Researcher: What surface of the target does this binder cover?

Modeller: It covers a patch of strands, with neighbouring helices and loops, on bacterial ribosome-binding factor A. The structures and outcomes here are all computed, with nothing measured in a lab.

Researcher: The target sequence is: MGIRLERLSKTIQEEVSSLIRDKLDPAEWGWISVTAVKLSKDLRDAVVFITVFPEEKEKKVLEKLNSMGGFIRKHLSRRLDTKTVPKLRFEIDTLTKLVEKGKLNLPEV

The starting antibody Fv is: VH: QVQLQESGPGLVKPSQTLSLTCSFSGFSISDPKNALGWIRQPSGKGLEWLAHIFSSGTKAYNPSLKSRLTISKDTSKNQVSLKITSVTAADTAVYFCARTYLSRKVTDSWGQGTLVTVSS VL: DIQMTQSTSSLSASVGDRVTITCRASQSINGYLNWYQQKPGKAVKLLIYWANRLESGVPSRFSGSGSGTDYTLTISSLQQEDFATYFCQQDYFPYLTFGQGTKLEIK

Computed backbone of the complex, before any changes:
Amino acid sequence: MGIRLERLSKTIQEEVSSLIRDKLDPAEWGWISVTAVKLSKDLRDAVVFITVFPEEKEKKVLEKLNSMGGFIRKHLSRRLDTKTVPKLRFEIDTLTKLVEKGKLNLPEV
Amino acid sequence: QVQLQESGPGLVKPSQTLSLTCSFSGFSISDPKNALGWIRQPSGKGLEWLAHIFSSGTKAYNPSLKSRLTISKDTSKNQVSLKITSVTAADTAVYFCARTYLSRKVTDSWGQGTLVTVSS
Amino acid sequence: DIQMTQSTSSLSASVGDRVTITCRASQSINGYLNWYQQKPGKAVKLLIYWANRLESGVPSRFSGSGSGTDYTLTISSLQQEDFATYFCQQDYFPYLTFGQGTKLEIK
């Protein structure tokens, strides 16, 4: 079950990354990277973690992606060989964001 | 037709500031789909990304070099410039200007490069 | 930083050979992987973007594959003009990192 859950999470990560690449122009929406997908045990819900550059576009991107939930689920239903397609929620990957931001502004004290 | 041309001093003495200019045609940096960047290659070594500048004026720098780098643009001249302060022999390289086309998120056009040697 | 590793620095081959060049990322990059060709004195040329998409004007003997951390560039029938250095590069994040390069030489 852990291997199957992990495999499904990676497939969702790849398919969502491909959709963002095809549908959201970086000139308008910024540089969006899908960094992780976490599935609920019952496979009914998924959290898709992203980073956005520049940071000022984060709110706009989250609103757009969360509004596309139905469209993304429909795309996934055609690509996944599962009985259920999880409901998606997009969140900022706060840990990766802090690490990347810290590379430039790390307090050295 | 996209074209990029680097120009630089050829020779710079240690501790001085290296100044590079990229002149380009076939696109405008005022178009939000275009970003300009600098990449360098020391002799016989790999490519090292230095910086990007976007149409908005947003900049991204290689973190290991950020304190020494300044990228800027002159939209009216279709030029992007890079300065590297306090140069050493480790900064001897061929310097490339390149365009990243943001609609595909790919660096698709490069200049021929300009050699800069840091020597006493 | 995402590090890109090309484990082979030099590869010898003959015209007509099938050649495979490999690239590994230090973490998953979701197919945001490009391949470039470099010849001395010439501008660097984009060959493959998004892991497997052929750039316009690049011969069909070039192809790319891979996912996650592991990617390959294949030249199906090597031509004289294909002797060059090949670099992989990630743009998964806005900073760019490159592999060390693989020099393809005449056997």

How are residues named?

Modeller: H: marks the binder's heavy chain and L: its light chain, while target residues have no prefix. Numbering is sequential along each chain, not an antibody scheme. Each round is compared with the parent, the best design so far.

Researcher: With L:R53W, in CDR-L2, is the binder predicted to become less sticky?

Modeller: Yes, far less. The arginine sits near the like-charged R21, but tryptophan leaves the binder without a reliable pose. Its bulk may outweigh any relief from repulsion.

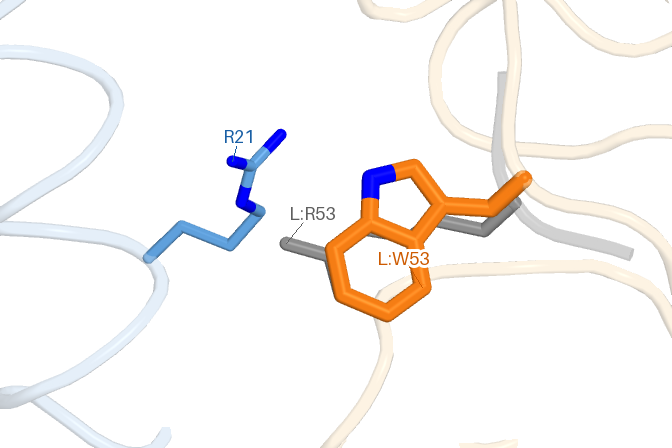
L:R53W beside R21, with the old side chain gray, the new one orange and the target blue. Throughout, dashed lines are the polar contacts of just the one model drawn; only those that persist from model to model count as bonds in the text.

Researcher: Does H:K33E, in CDR-H1, weaken predicted binding?

Modeller: Yes, it does. The lysine forms a salt bridge with D25, and the glutamate variant has no dependable placement. Reversing the charge probably turns attraction into repulsion.

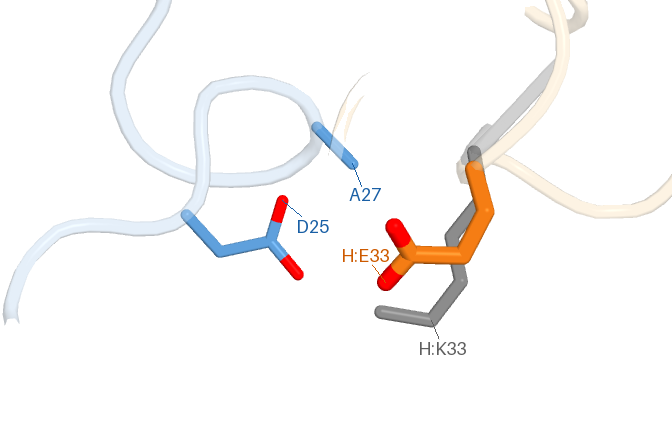
H:K33E with target residues D25 and A27.

Researcher: Would you expect L:R53N to make a stronger or weaker binder?

Modeller: Neither; it ranks about level with the parent, which stays. Asparagine removes the charge near R21 but makes no steady target contact, and H:K66 loses its packing on L104. Arginine seems dispensable here, which suggests the earlier trouble lies with tryptophan itself.

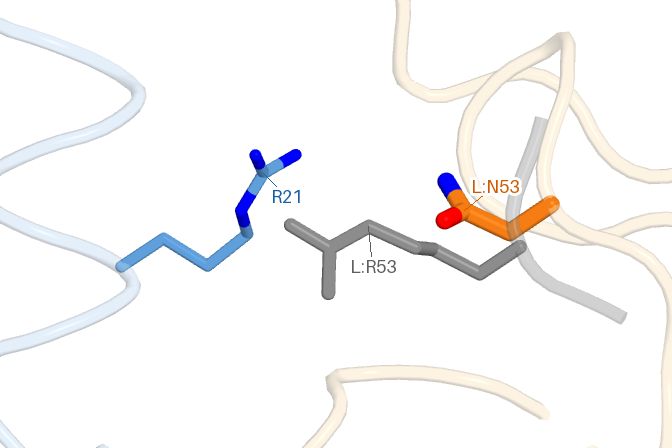
L:R53N with target residue R21.

Researcher: Is H:L102W, in CDR-H3, likely to harm binding?

Modeller: Yes, it is predicted to be harmful. Leucine rests against W31, whereas tryptophan yields no convincing complex. The larger side chain may not fit that space.

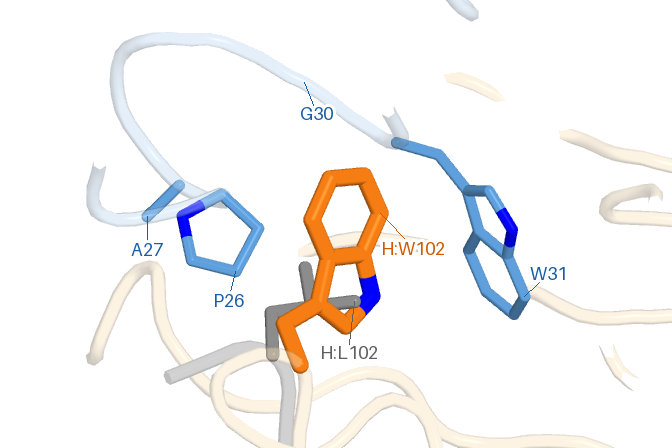
H:L102W with target residues P26, A27, G30 and W31.

Researcher: Should I prioritize L:Y92D, in CDR-L3?

Modeller: Yes, predicted binding rises, and this becomes the parent. Tyrosine packs on S33 and hydrogen-bonds to the V34 backbone, while its own backbone bonds to W31 and S33. Aspartate keeps the backbone bond to W31 and hydrogen-bonds to S33, giving up V34. Elsewhere, L:Y32 gains packing on R21, while H:K66 loses it on L104 and L:D91 on W31. A small hydrogen-bond acceptor may suit the S33 hydroxyl better than a large ring does.

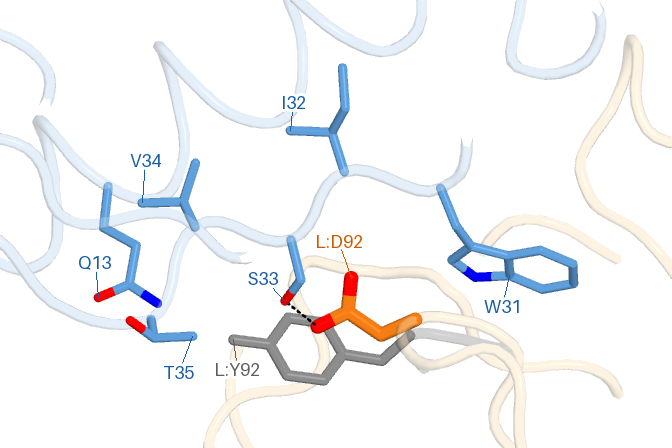
L:Y92D with Q13 and the target stretch from W31 to T35.

Researcher: Does H:Y61G, in CDR-H2, cost us anything?

Modeller: Yes, modelled binding drops. Tyrosine only grazes K103 and L104, and glycine grazes those and L106. New contacts appear: H:K59 against L106, H:A60 against L104, and a hydrogen bond from H:K66 to the G102 backbone. These don't explain the loss; perhaps glycine loosens the binder's own loop.

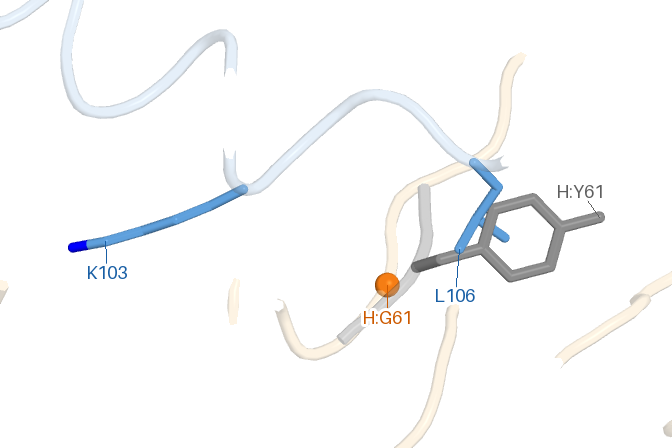
H:Y61G with target residues K103 and L106.

Researcher: With H:L102H, does the binder look less sticky?

Modeller: Yes, much less in the prediction. In this parent, leucine lies against both A27 and W31, and with histidine the docking becomes uncertain. A polar ring is probably a poor match for those nonpolar neighbours.

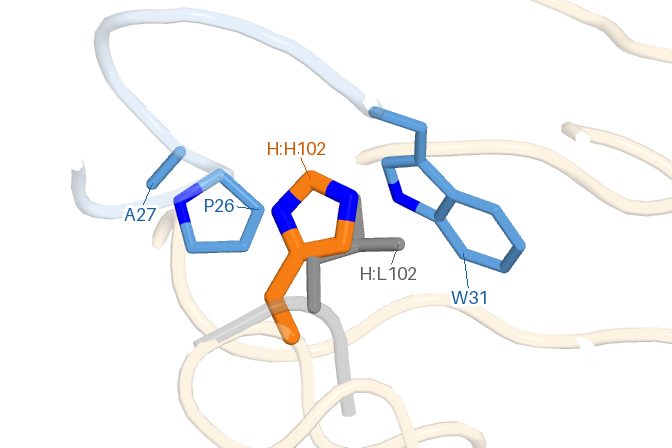
H:L102H with target residues P26, A27 and W31.

Researcher: Does H:L102Y weaken binding?

Modeller: Yes, it is predicted to. Tyrosine keeps leucine's contact with W31, trades A27 for R21 and P26, and hydrogen-bonds to the I32 backbone, but the binder shifts. H:P32 now meets A27 and makes a backbone hydrogen bond to W31, and H:A35 also touches W31. Meanwhile, H:S103 loses its hydrogen bond to D25, and L:N30 loses those to Q13 and S17. Making room for a ring seems to disturb the wider interface.

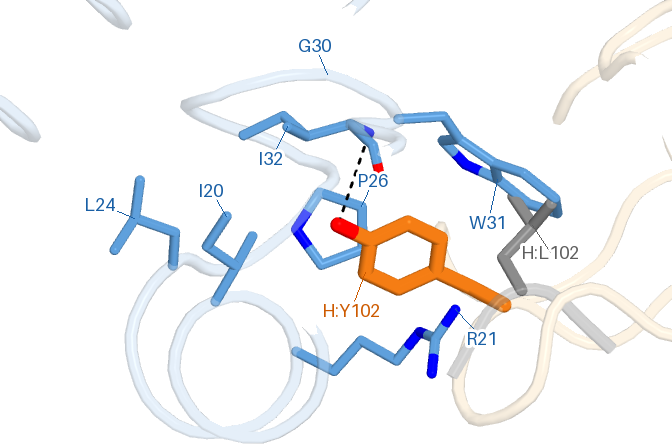
H:L102Y with target residues including R21, P26, W31 and I32, the old binder overlaid on the new pose.

Researcher: Would H:S103D, in CDR-H3, give a stronger or weaker binder?

Modeller: Far weaker, as modelled. Serine hydrogen-bonds to D25, and with aspartate no trustworthy arrangement emerges. Two carboxylates so close together would be expected to repel.

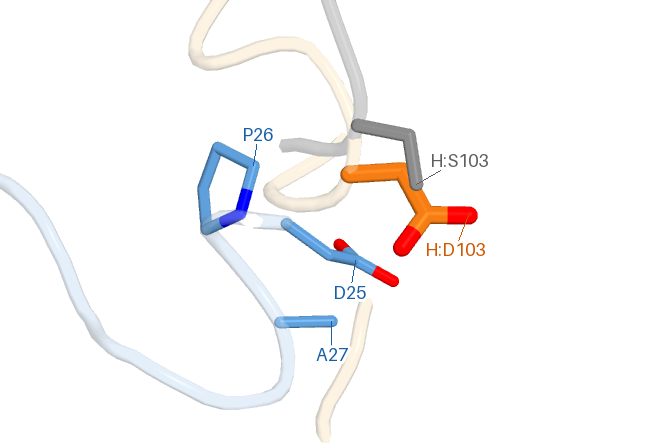
H:S103D with target residues D25, P26 and A27.

Researcher: Is L:N30F, in CDR-L1, likely to be harmful?

Modeller: Yes, the predicted harm is large. Asparagine hydrogen-bonds to Q13, S17 and the V34 backbone, and also rests on S17. The phenylalanine variant cannot be placed with confidence, plausibly because its ring cannot replace the amide's hydrogen bonds.

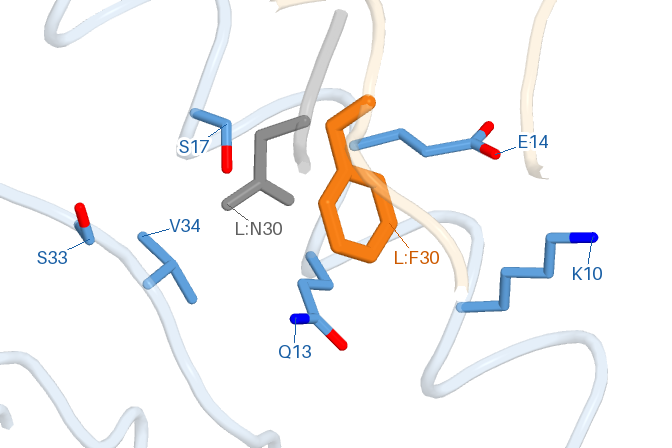
L:N30F with target residues including Q13, S17 and V34.

Researcher: Should I put H:S103K high on the list to make?

Modeller: There is no particular reason to; predicted binding is about unchanged, and the parent stays. Lysine only brushes D25, where serine makes a hydrogen bond. That bond appears replaceable, so aspartate's penalty more likely comes from its negative charge.

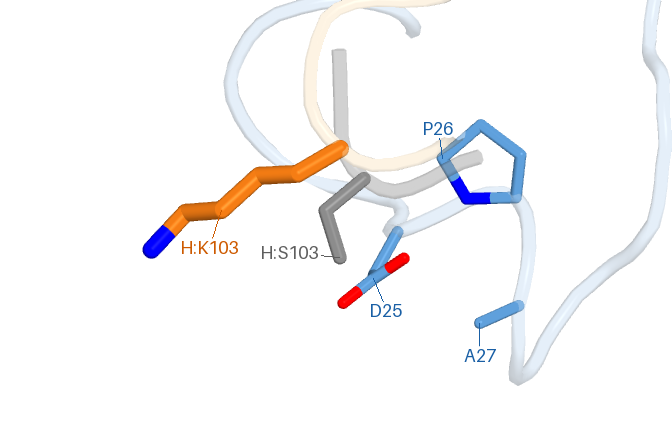
H:S103K with target residues D25, P26 and A27.

Researcher: Does H:K105R, in CDR-H3, cost any binding?

Modeller: No, it gains predicted binding and is carried forward in the parent. Like lysine, arginine lies against P26 and W31 and hydrogen-bonds to the I32 backbone, so the contacts don't explain the gain. Its flat guanidinium group may fit against the tryptophan ring better.

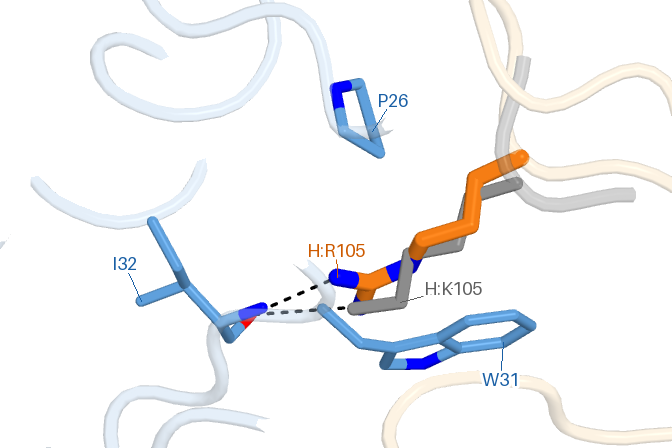
H:K105R with target residues P26, W31 and I32.

Researcher: With L:S28T, in CDR-L1, does the binder become less sticky?

Modeller: No, it is modelled as about equally sticky, and the parent keeps serine. Both residues merely skim Q13, so the extra methyl group probably has little to act on.

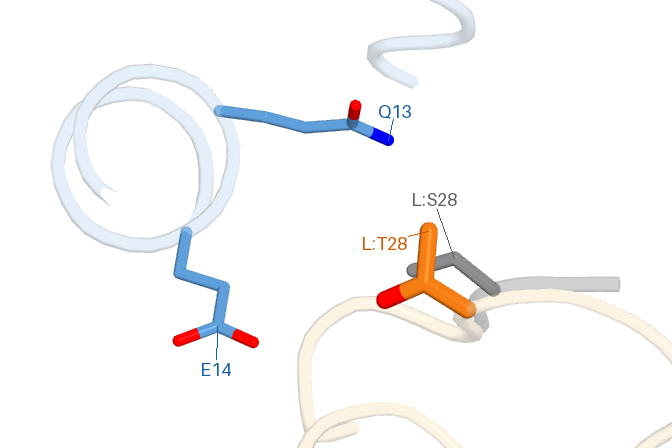
L:S28T with target residues Q13 and E14.

Researcher: Does L:N30A weaken binding?

Modeller: Yes, predicted binding falls sharply. In this parent, asparagine bonds to Q13 and the V34 backbone and leans on S17; alanine leaves the pose unresolved. Since small and large nonpolar replacements both fare badly, losing the amide is a likelier cause than crowding.

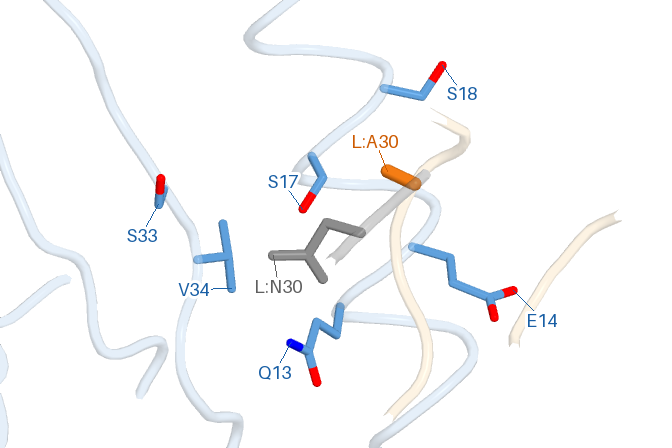
L:N30A with target residues including Q13, S17 and V34.

Researcher: Does L:F93T, in CDR-L3, deserve priority?

Modeller: Yes, computed binding improves, and it becomes the parent. Phenylalanine packs against S33, T96 and E100, whereas threonine makes a backbone hydrogen bond to W31. H:T58 gains contact with P54, and H:P63 loses contact with K103. The smaller residue may let the loop settle against the target strand.

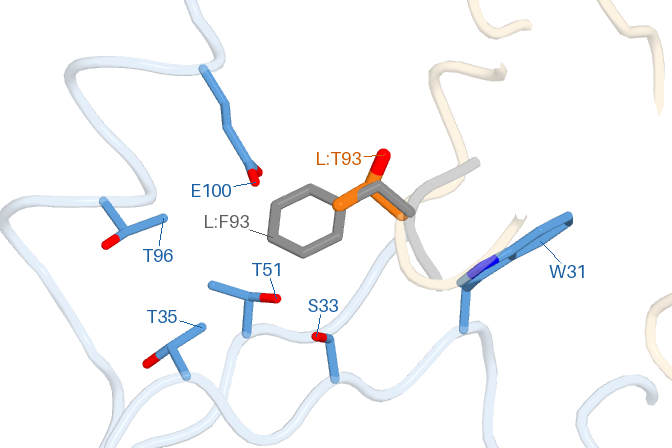
L:F93T with target residues including W31, S33, T96 and E100.

Researcher: Is there a cost to H:A60F, in CDR-H2?

Modeller: Yes, predicted binding falls, so alanine stays. Both side chains touch F53, but with phenylalanine, H:F54 loses F53 and H:T58 loses both F53 and P54, although L:D91 regains packing on W31. The added ring seems to displace its neighbours.

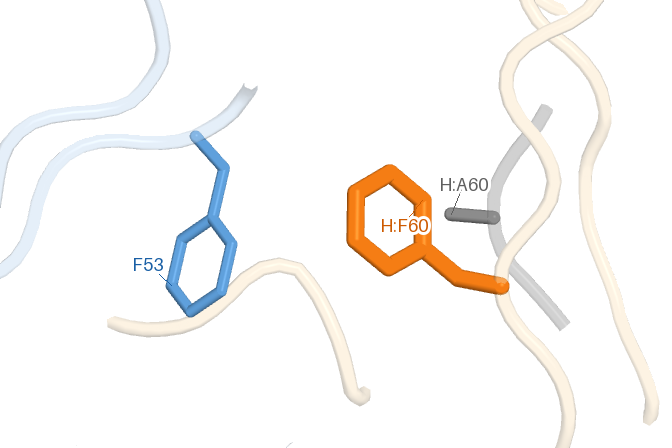
H:A60F with target residue F53.

Researcher: Which design ranks best overall?

Modeller: The one carrying L:Y92D, H:K105R and L:F93T. It ranks far above the start, with a confidently predicted interface. Its sequence is: VH: QVQLQESGPGLVKPSQTLSLTCSFSGFSISDPKNALGWIRQPSGKGLEWLAHIFSSGTKAYNPSLKSRLTISKDTSKNQVSLKITSVTAADTAVYFCARTYLSRRVTDSWGQGTLVTVSS VL: DIQMTQSTSSLSASVGDRVTITCRASQSINGYLNWYQQKPGKAVKLLIYWANRLESGVPSRFSGSGSGTDYTLTISSLQQEDFATYFCQQDDTPYLTFGQGTKLEIK

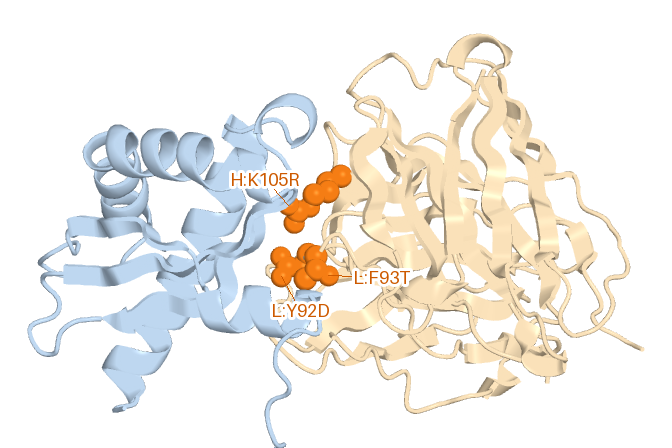
The whole final complex, with the target pale blue, the binder pale orange and the side chains that differ from the start as orange spheres.

Researcher: What does this target want from a binder?

Modeller: The predictions favor a close fit around W31. In CDR-H3, that means leucine at H:102 over any ring tried, and arginine over lysine at H:105. In CDR-L3, they favor small polar residues, L:D92 and L:T93, whose backbones join that of L:D91 in hydrogen-bonding to W31. L:P94 bridges W31 and F53, and a small H:A60 appears to leave room for H:F54 and H:T58 on F53.

Around that core, they favor asparagine at L:30, bonding to Q13, S17 and the V34 backbone. They tolerate threonine at L:28, asparagine at L:53 and lysine at H:103. They disfavor acidic residues near D25 at H:33 or H:103, nonpolar replacements at L:30, glycine at H:61, and bulky rings at L:53, H:60 or H:102.